# Reshaping a minibinder against methylmalonyl-CoA mutase

A phenylalanine sits near the end of a helix in methylmalonyl-CoA mutase, offering its ring beside a leucine and several charged side chains. This is the surface facing our 69-residue minibinder. Every structure and binding verdict here comes from computation, not experiment.

Target sequence: MMKVLVAKLGLDGHDRGALLLCKALREEGFDVIYTGLFATPEKVVDIAIKEKVDLIAMSLLDGSHMELFPKVAQLLKEKNLDIPLVGGGIIPEEDRVKLSELYRITGNFGPGTPLKKIVEHIKSRVLEKKFKNST

Starting binder: QKYSKKLKKLIKKAKKLAKKELKKEDEHDEDAFLDIAYRAAEKLKKYVDSEEDFKQIFMAAKKELKALQ

A model of the two together, with the target as the first chain:
């Protein structure tokens, strides 16, 4: 049973998309933990460690993704944790490329992205990590 | 590791499907390769006998796409 942390960061009060993603992931057989609104990067990482999650899916619609998403990645790196990170929200293409190339924060899906595509990407990242570790 | 005749055929099919899907994509970054390889393997999942065999077709498809870069 793979465990996914769904995180809403910053001062973003938009939780419907995150809750729908949680439901979709649970329907696909994931054990899903949701941070609730307004999680800090530190709180996200603390929960991820405590719950031993296999992936963190981060959401932010209010434009602070280039500050907050990299902070999560930095905190994980400082703790020598290699947990896959997936982003989403209102993310300009330039930022999407930077997040992937500099921090390996992938996906970075916009608000109109079908849930099926987001779930597929989460599955592929989780399985890639699982299969990498079992060589 | 020894692969069955069936698994060898599935690996070839997964690579072919992944390359076909890649031609439809405008973006050829590593994130796209991962998702395309997963989709190719998933199309064949009903024929796959074990998780280990699924791993082999998925990782082979991913490696094939990466080699095209």
């Amino acid at each position: 049973m793979m465990k996914v942390l769904v995180a809403k960061l910053g001062l973003d009060g938009h939780d419907r998309g995150a809750l729908l993603l949680c439901k979709a992931l649970r329907e696909e057989g994931f054990d899903v933990i949701y941070t609730g609104l307004f999680a800090t990067p530190e709180k996200v990482v603390d929960i991820a460690i405590k719950e031993k999650v296999d992936l963190i899916a981060m959401s932010l619609l209010d434009g602070s993704h280039m500050e907050l998403f990299p902070k999560v990645a930095q905190l994980l790196k400082e703790k020598n944790l290699d947990i896959p990170l997936v982003g989403g929200g209102i993310i300009p293409e330039e930022d999407r490329v930077k997040l992937s190339e500099l921090y390996r924060i992938t996906g970075n899906f916009g608000p109109g992205t079908p849930l099926k595509k987001i779930v597929e990407h989460i599955k592929s990242r989780v399985l890639e990590k699982k299969f990498k570790n079992s060589t | 590791q020894k692969y069955s005749k069936k698994l060898k055929k599935l690996i070839k099919k997964a690579k072919k499907l992944a390359k076909k899907e890649l031609k439809k994509e405008d973006e050829h970054d590593e994130d796209a390769f991962l998702d395309i390889a997963y989709r190719a393997a998933e199309k064949l999942k009903k024929y796959v006998d074990s998780e280990e065999d699924f791993k082999q077709i998925f990782m082979a498809a991913k490696k094939e796409l990466k080699a095209l870069q």

The binder's second helix lies along target residues E120 to E128, its third meets L127 and that phenylalanine, F131, and a loop reaches toward R96. Substitutions are always in the binder, and each variant is compared with the working design, the best so far.

## D31E and F58M

Could D31E and F58M boost binding? Yes, the predicted gain is large, and this becomes the working design. The longer E31 trades a hydrogen bond to target S100 for one to the G107 backbone, keeping T106 and reaching H121. M58 keeps target L127 but leaves F131, while binder E51, F54 and K55 also settle against L127. Either substitution could be responsible.

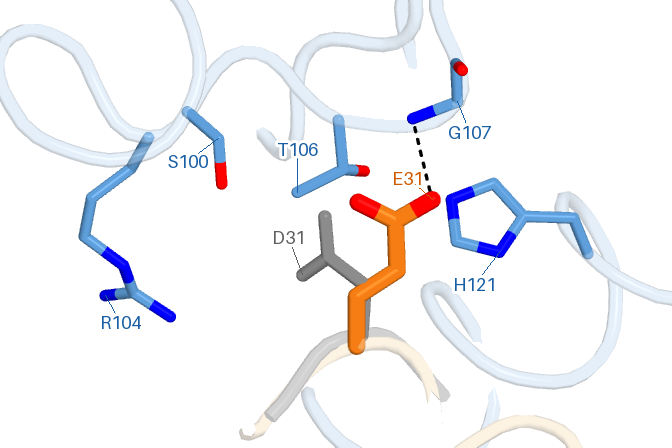
D31E near target S100, T106, G107 and H121, with the old side chain gray, the new orange and the target blue. These views use one predicted model apiece and draw its polar contacts as dashes; the discussion ignores those that don't recur across predictions.

## L34R, Y38H and E51A

Does the L34R, Y38H, E51A variant keep, gain or lose binding? It likely loses a great deal, with no reliable placement on the target. Binder L34 had rested against S124, R125 and E128, Y38 against E120, K123, S124 and L127, and E51 against L127. Adding charge and shrinking side chains plausibly spoils that packing.

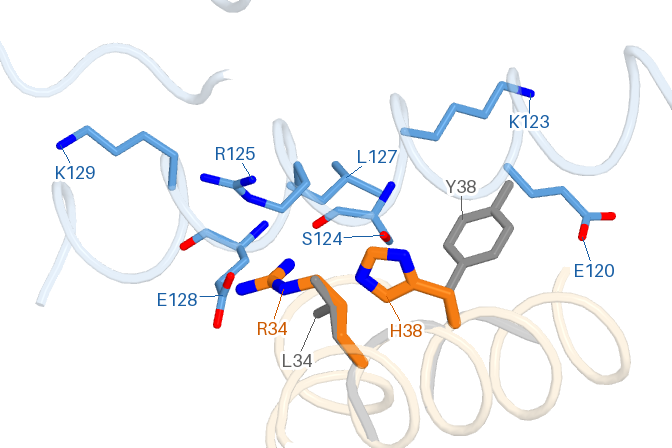
Y38H and L34R overlaid on the earlier pose, near target S124, R125 and L127.

## E27R, D35E and K55H

Could E27R, D35E and K55H weaken the interaction? Yes, likely by a lot. R27 gives up the salt bridge to target R96 and finds no steady partner. E35 still hydrogen-bonds to target H121 but not S124, perhaps being too long, and H55 loses contact with K130.

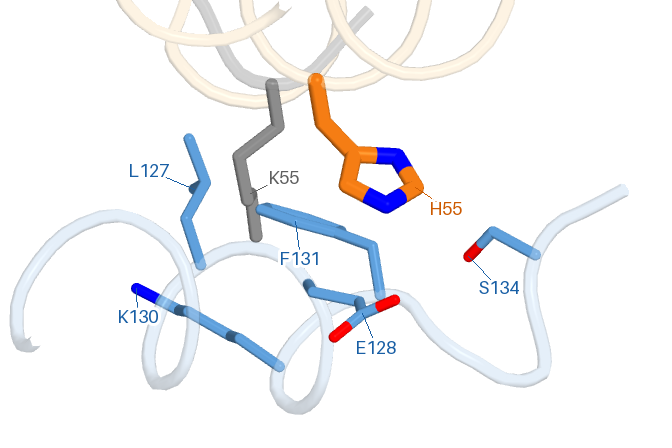
K55H near target L127, K130 and F131.

## L34V and Y38S

Would L34V and Y38S hurt the binder's grip? Yes, it should weaken sharply, and the modelled arrangement becomes uncertain. Both side chains are smaller, probably leaving empty space around target S124.

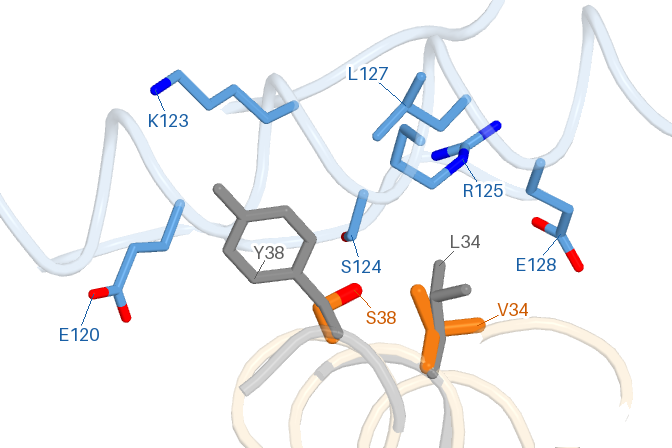
Y38S and L34V overlaid on the earlier pose, near target S124 and L127.

## E27N, K55Y and K62E

Is the E27N, K55Y, K62E variant better, worse or the same? Far worse, by prediction, with no dependable binding geometry. N27 cannot form a salt bridge with target R96, Y55 adds bulk by F131, and E62 turns attraction to E128 into likely repulsion.

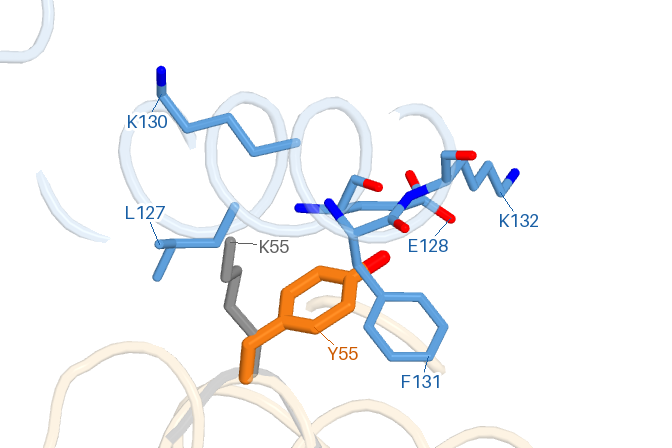
K55Y overlaid on the earlier pose, near target L127, K130 and F131.

## E31F, Y38T and M58L

Could E31F, Y38T and M58L raise affinity? No, it likely falls steeply. The binder shifts, and F31 lies against target R104 and T106, without a side chain able to hydrogen-bond to G107. T38 retains only S124 from the tyrosine's broad footprint, while L58 touches L127 and F131.

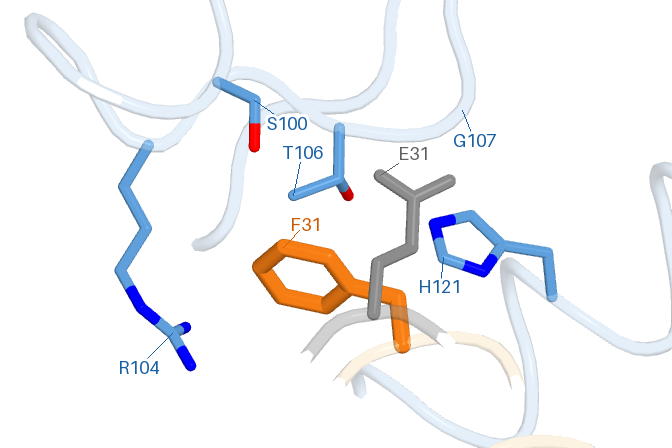
E31F near target R104, T106 and G107.

## D26E, E27K and M58F

Should D26E, E27K and M58F keep, gain or lose binding? They likely lose some. Position 26 still has no steady contact, and K27 pairs with target E93 but sits near the like-charged R96. F58 regains target F131 as binder E51, F54 and K55 leave L127, hinting that methionine lets its neighbors pack better.

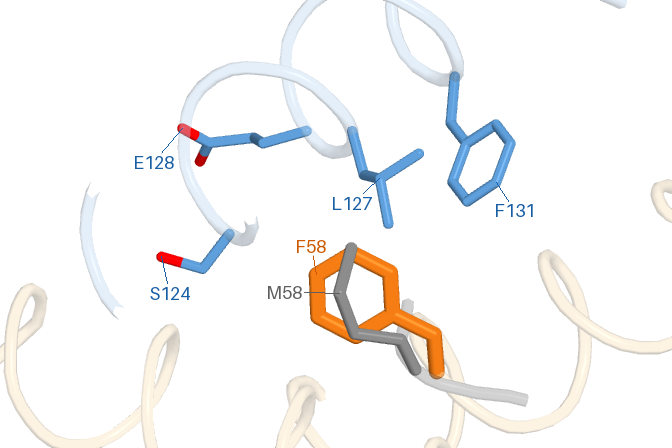
M58F near target L127 and F131.

## E31H, Y38F and M58Q

Could E31H, Y38F and M58Q weaken the interaction? Yes, a large loss is predicted, and the binder's position is unresolved. H31 replaces the acid that bonded to target G107, F38 lacks the tyrosine hydroxyl, and Q58 brings a polar amide to greasy L127. Their effects cannot be separated.

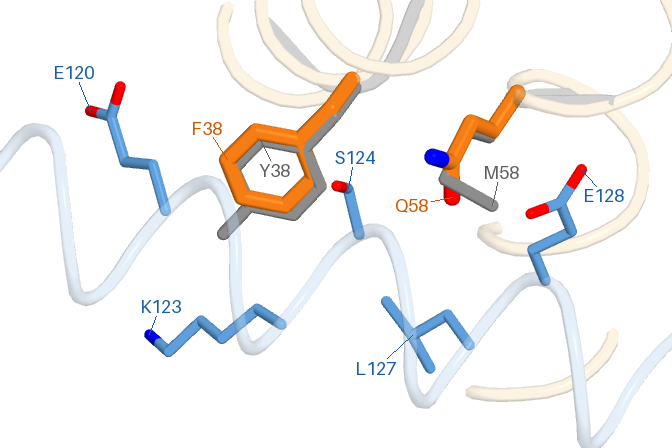
Y38F and M58Q overlaid on the earlier pose, near target K123, S124 and L127.

## E27K and F54L

Would E27K and F54L hurt the grip? No, they should improve it, and both carry forward. K27 again swaps target R96 for E93 as its salt-bridge partner, and binder D29 now pairs with R96. L54 still meets target L127, while binder E51 gains K130 and F131. Since E27K also appeared in a weaker variant, its company seems to matter.

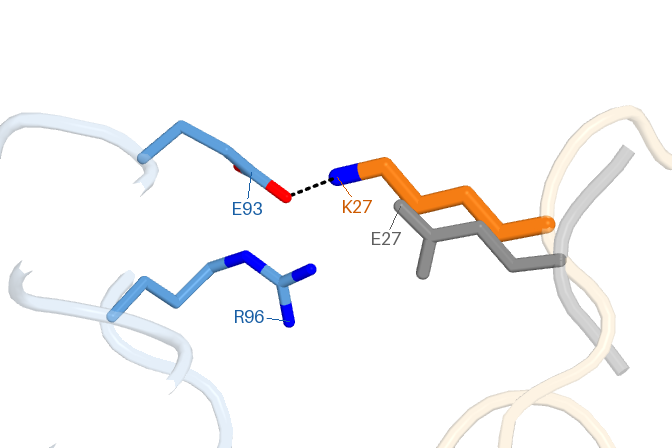
E27K near target E93 and R96.

## L34Y and L54F

Is the L34Y, L54F variant better, worse or the same? It is predicted to be far worse, with no trustworthy docked structure. F54 was tolerated earlier, so suspicion falls on Y34, perhaps too bulky for the space beside target S124, R125 and E128.

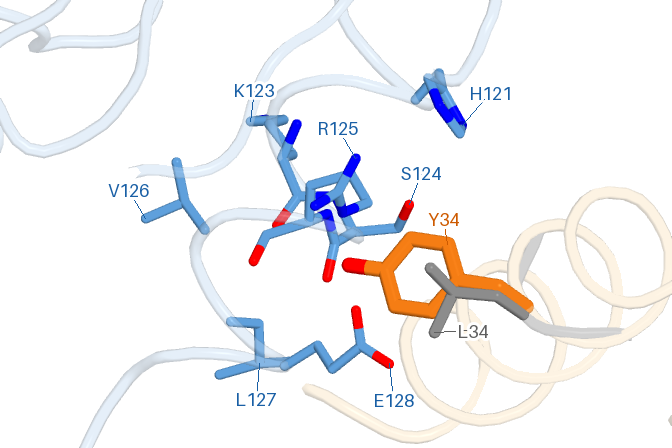
L34Y overlaid on the earlier pose, near target S124, R125 and E128.

## E52N and Q56H

Could E52N and Q56H boost binding? No, they likely cut it substantially. H56 gains contact with target F131, but position 52 leaves that ring and only grazes S134, and binder E51 loses L127. These modest changes do not readily explain so large a drop.

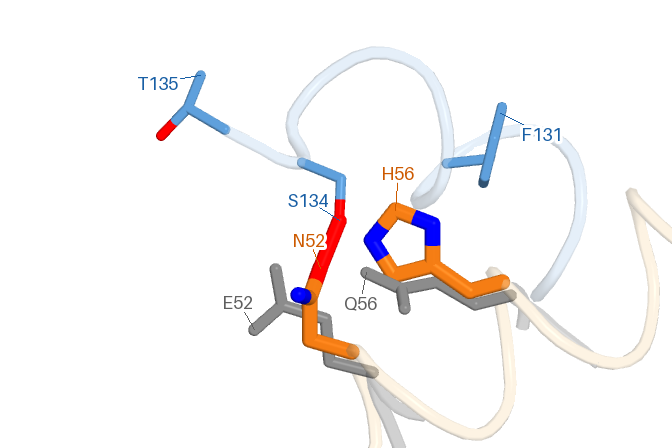
E52N and Q56H near target F131 and S134.

## F33M, L54F and K55I

Does the F33M, L54F, K55I variant keep, gain or lose binding? It likely gains, and becomes the working design. I55 gives up lysine's hydrogen bonds to the target backbone and packs against L127, K130 and F131, a plausible home for a nonpolar side chain. Binder M59 regains F131 as E51 and E52 leave it. F54 keeps L127 and M33 has no steady target contact, so the credit remains uncertain.

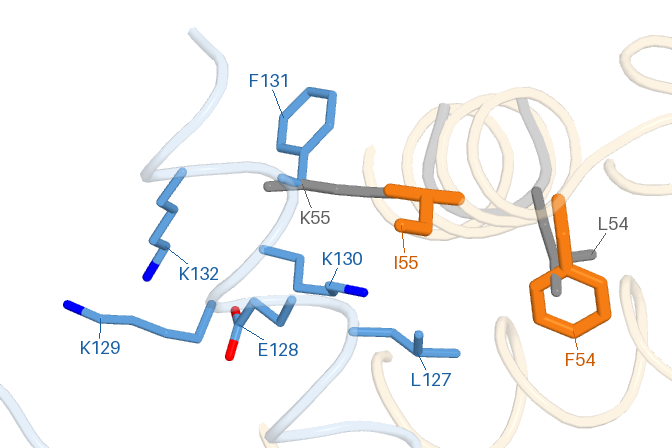
K55I and L54F near target L127, K130 and F131.

## K5P and Q56H

Could K5P and Q56H weaken the interaction? Unlikely; it should stay similar, and the working design stands. Position 5, in the first helix, has no steady target contact either way. H56 leans more fully on target F131 without evident benefit. That points toward E52N for the earlier drop, although the background differs.

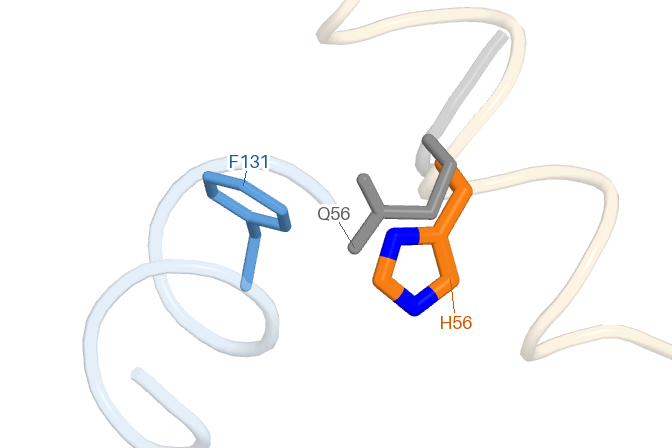
Q56H beside target F131.

## E51A, F54E and M58S

Would E51A, F54E and M58S hurt the grip? Yes, severely by prediction, leaving no convincing complex. All three original residues touched target L127, and E51 also formed a salt bridge with K130. Small or charged replacements probably strip away the leucine's nonpolar cover.

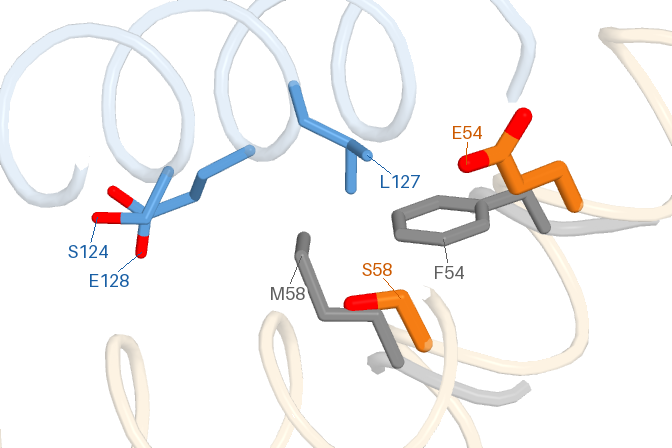
M58S and F54E near target S124, L127 and E128.

## L34D, D35N and M59L

Is the L34D, D35N, M59L variant better, worse or the same? The prediction is far worse, with the binding mode in doubt. D34 would put an acid beside target E128, N35 removes the charge from the partner of H121 and S124, and L59 reshapes a contact with F131.

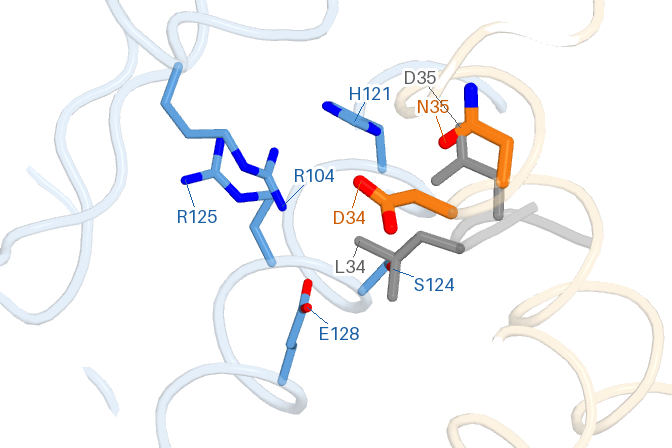
L34D and D35N near target H121, S124 and E128.

## I55Y, Q56Y and K62Y

Could I55Y, Q56Y and K62Y strengthen binding? No, they likely reduce it greatly, and no clear placement emerges. The tyrosines may crowd the area around target F131, and Y62 forfeits the salt bridge to E128.

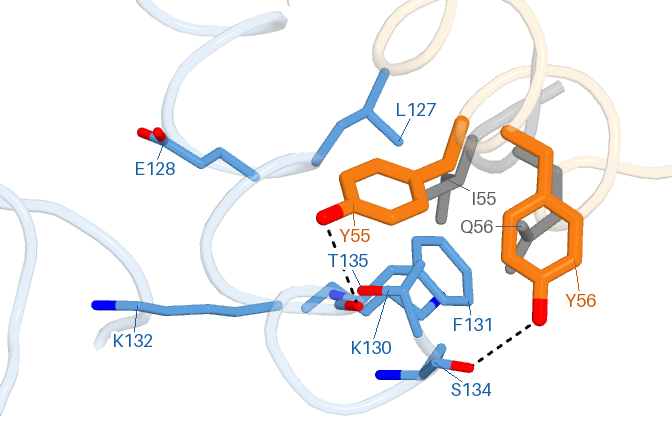
I55Y and Q56Y near target L127, K130 and F131.

## The final design

The best design overall is the F33M, L54F, K55I variant. It carries E27K, D31E, F33M, K55I and F58M relative to the start, with F54 restored. It is predicted to bind far better than the starting binder, through a confidently modelled interface.

Final binder: QKYSKKLKKLIKKAKKLAKKELKKEDKHDEEAMLDIAYRAAEKLKKYVDSEEDFIQIMMAAKKELKALQ

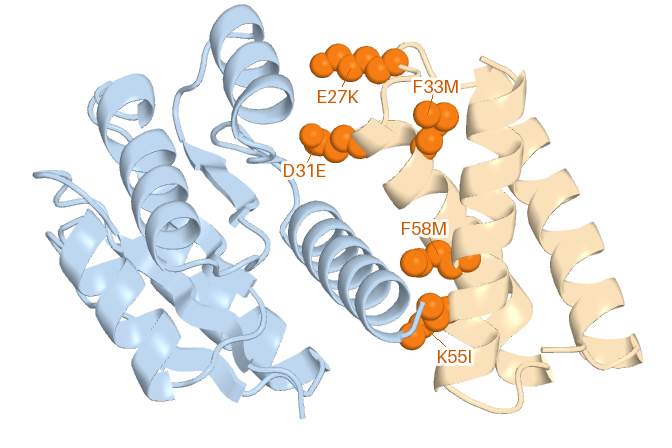
The final complex, with the target pale blue, the binder pale orange and side chains that differ from the start as orange spheres.

## What this target wants

The predictions favor nonpolar cover for target L127 and F131: phenylalanine or leucine at binder position 54, isoleucine at 55, and methionine at 58 and 59. They also favor L34 and Y38 against the target helix around S124. Every variant altering either fares far worse, though always with other substitutions present.

Around that core, the favored polar partners are binder E31 for the G107 backbone and D35 for H121 and S124. Salt bridges join binder K27, R39, E51 and K62 to target E93, E120, K130 and E128, respectively.

The predictions argue against shrinking or charging the core, adding tyrosine at 34 or 55, and giving up the positive charge facing E128. Because the substitutions come in groups, these preferences are firmer for whole patches than for any single residue.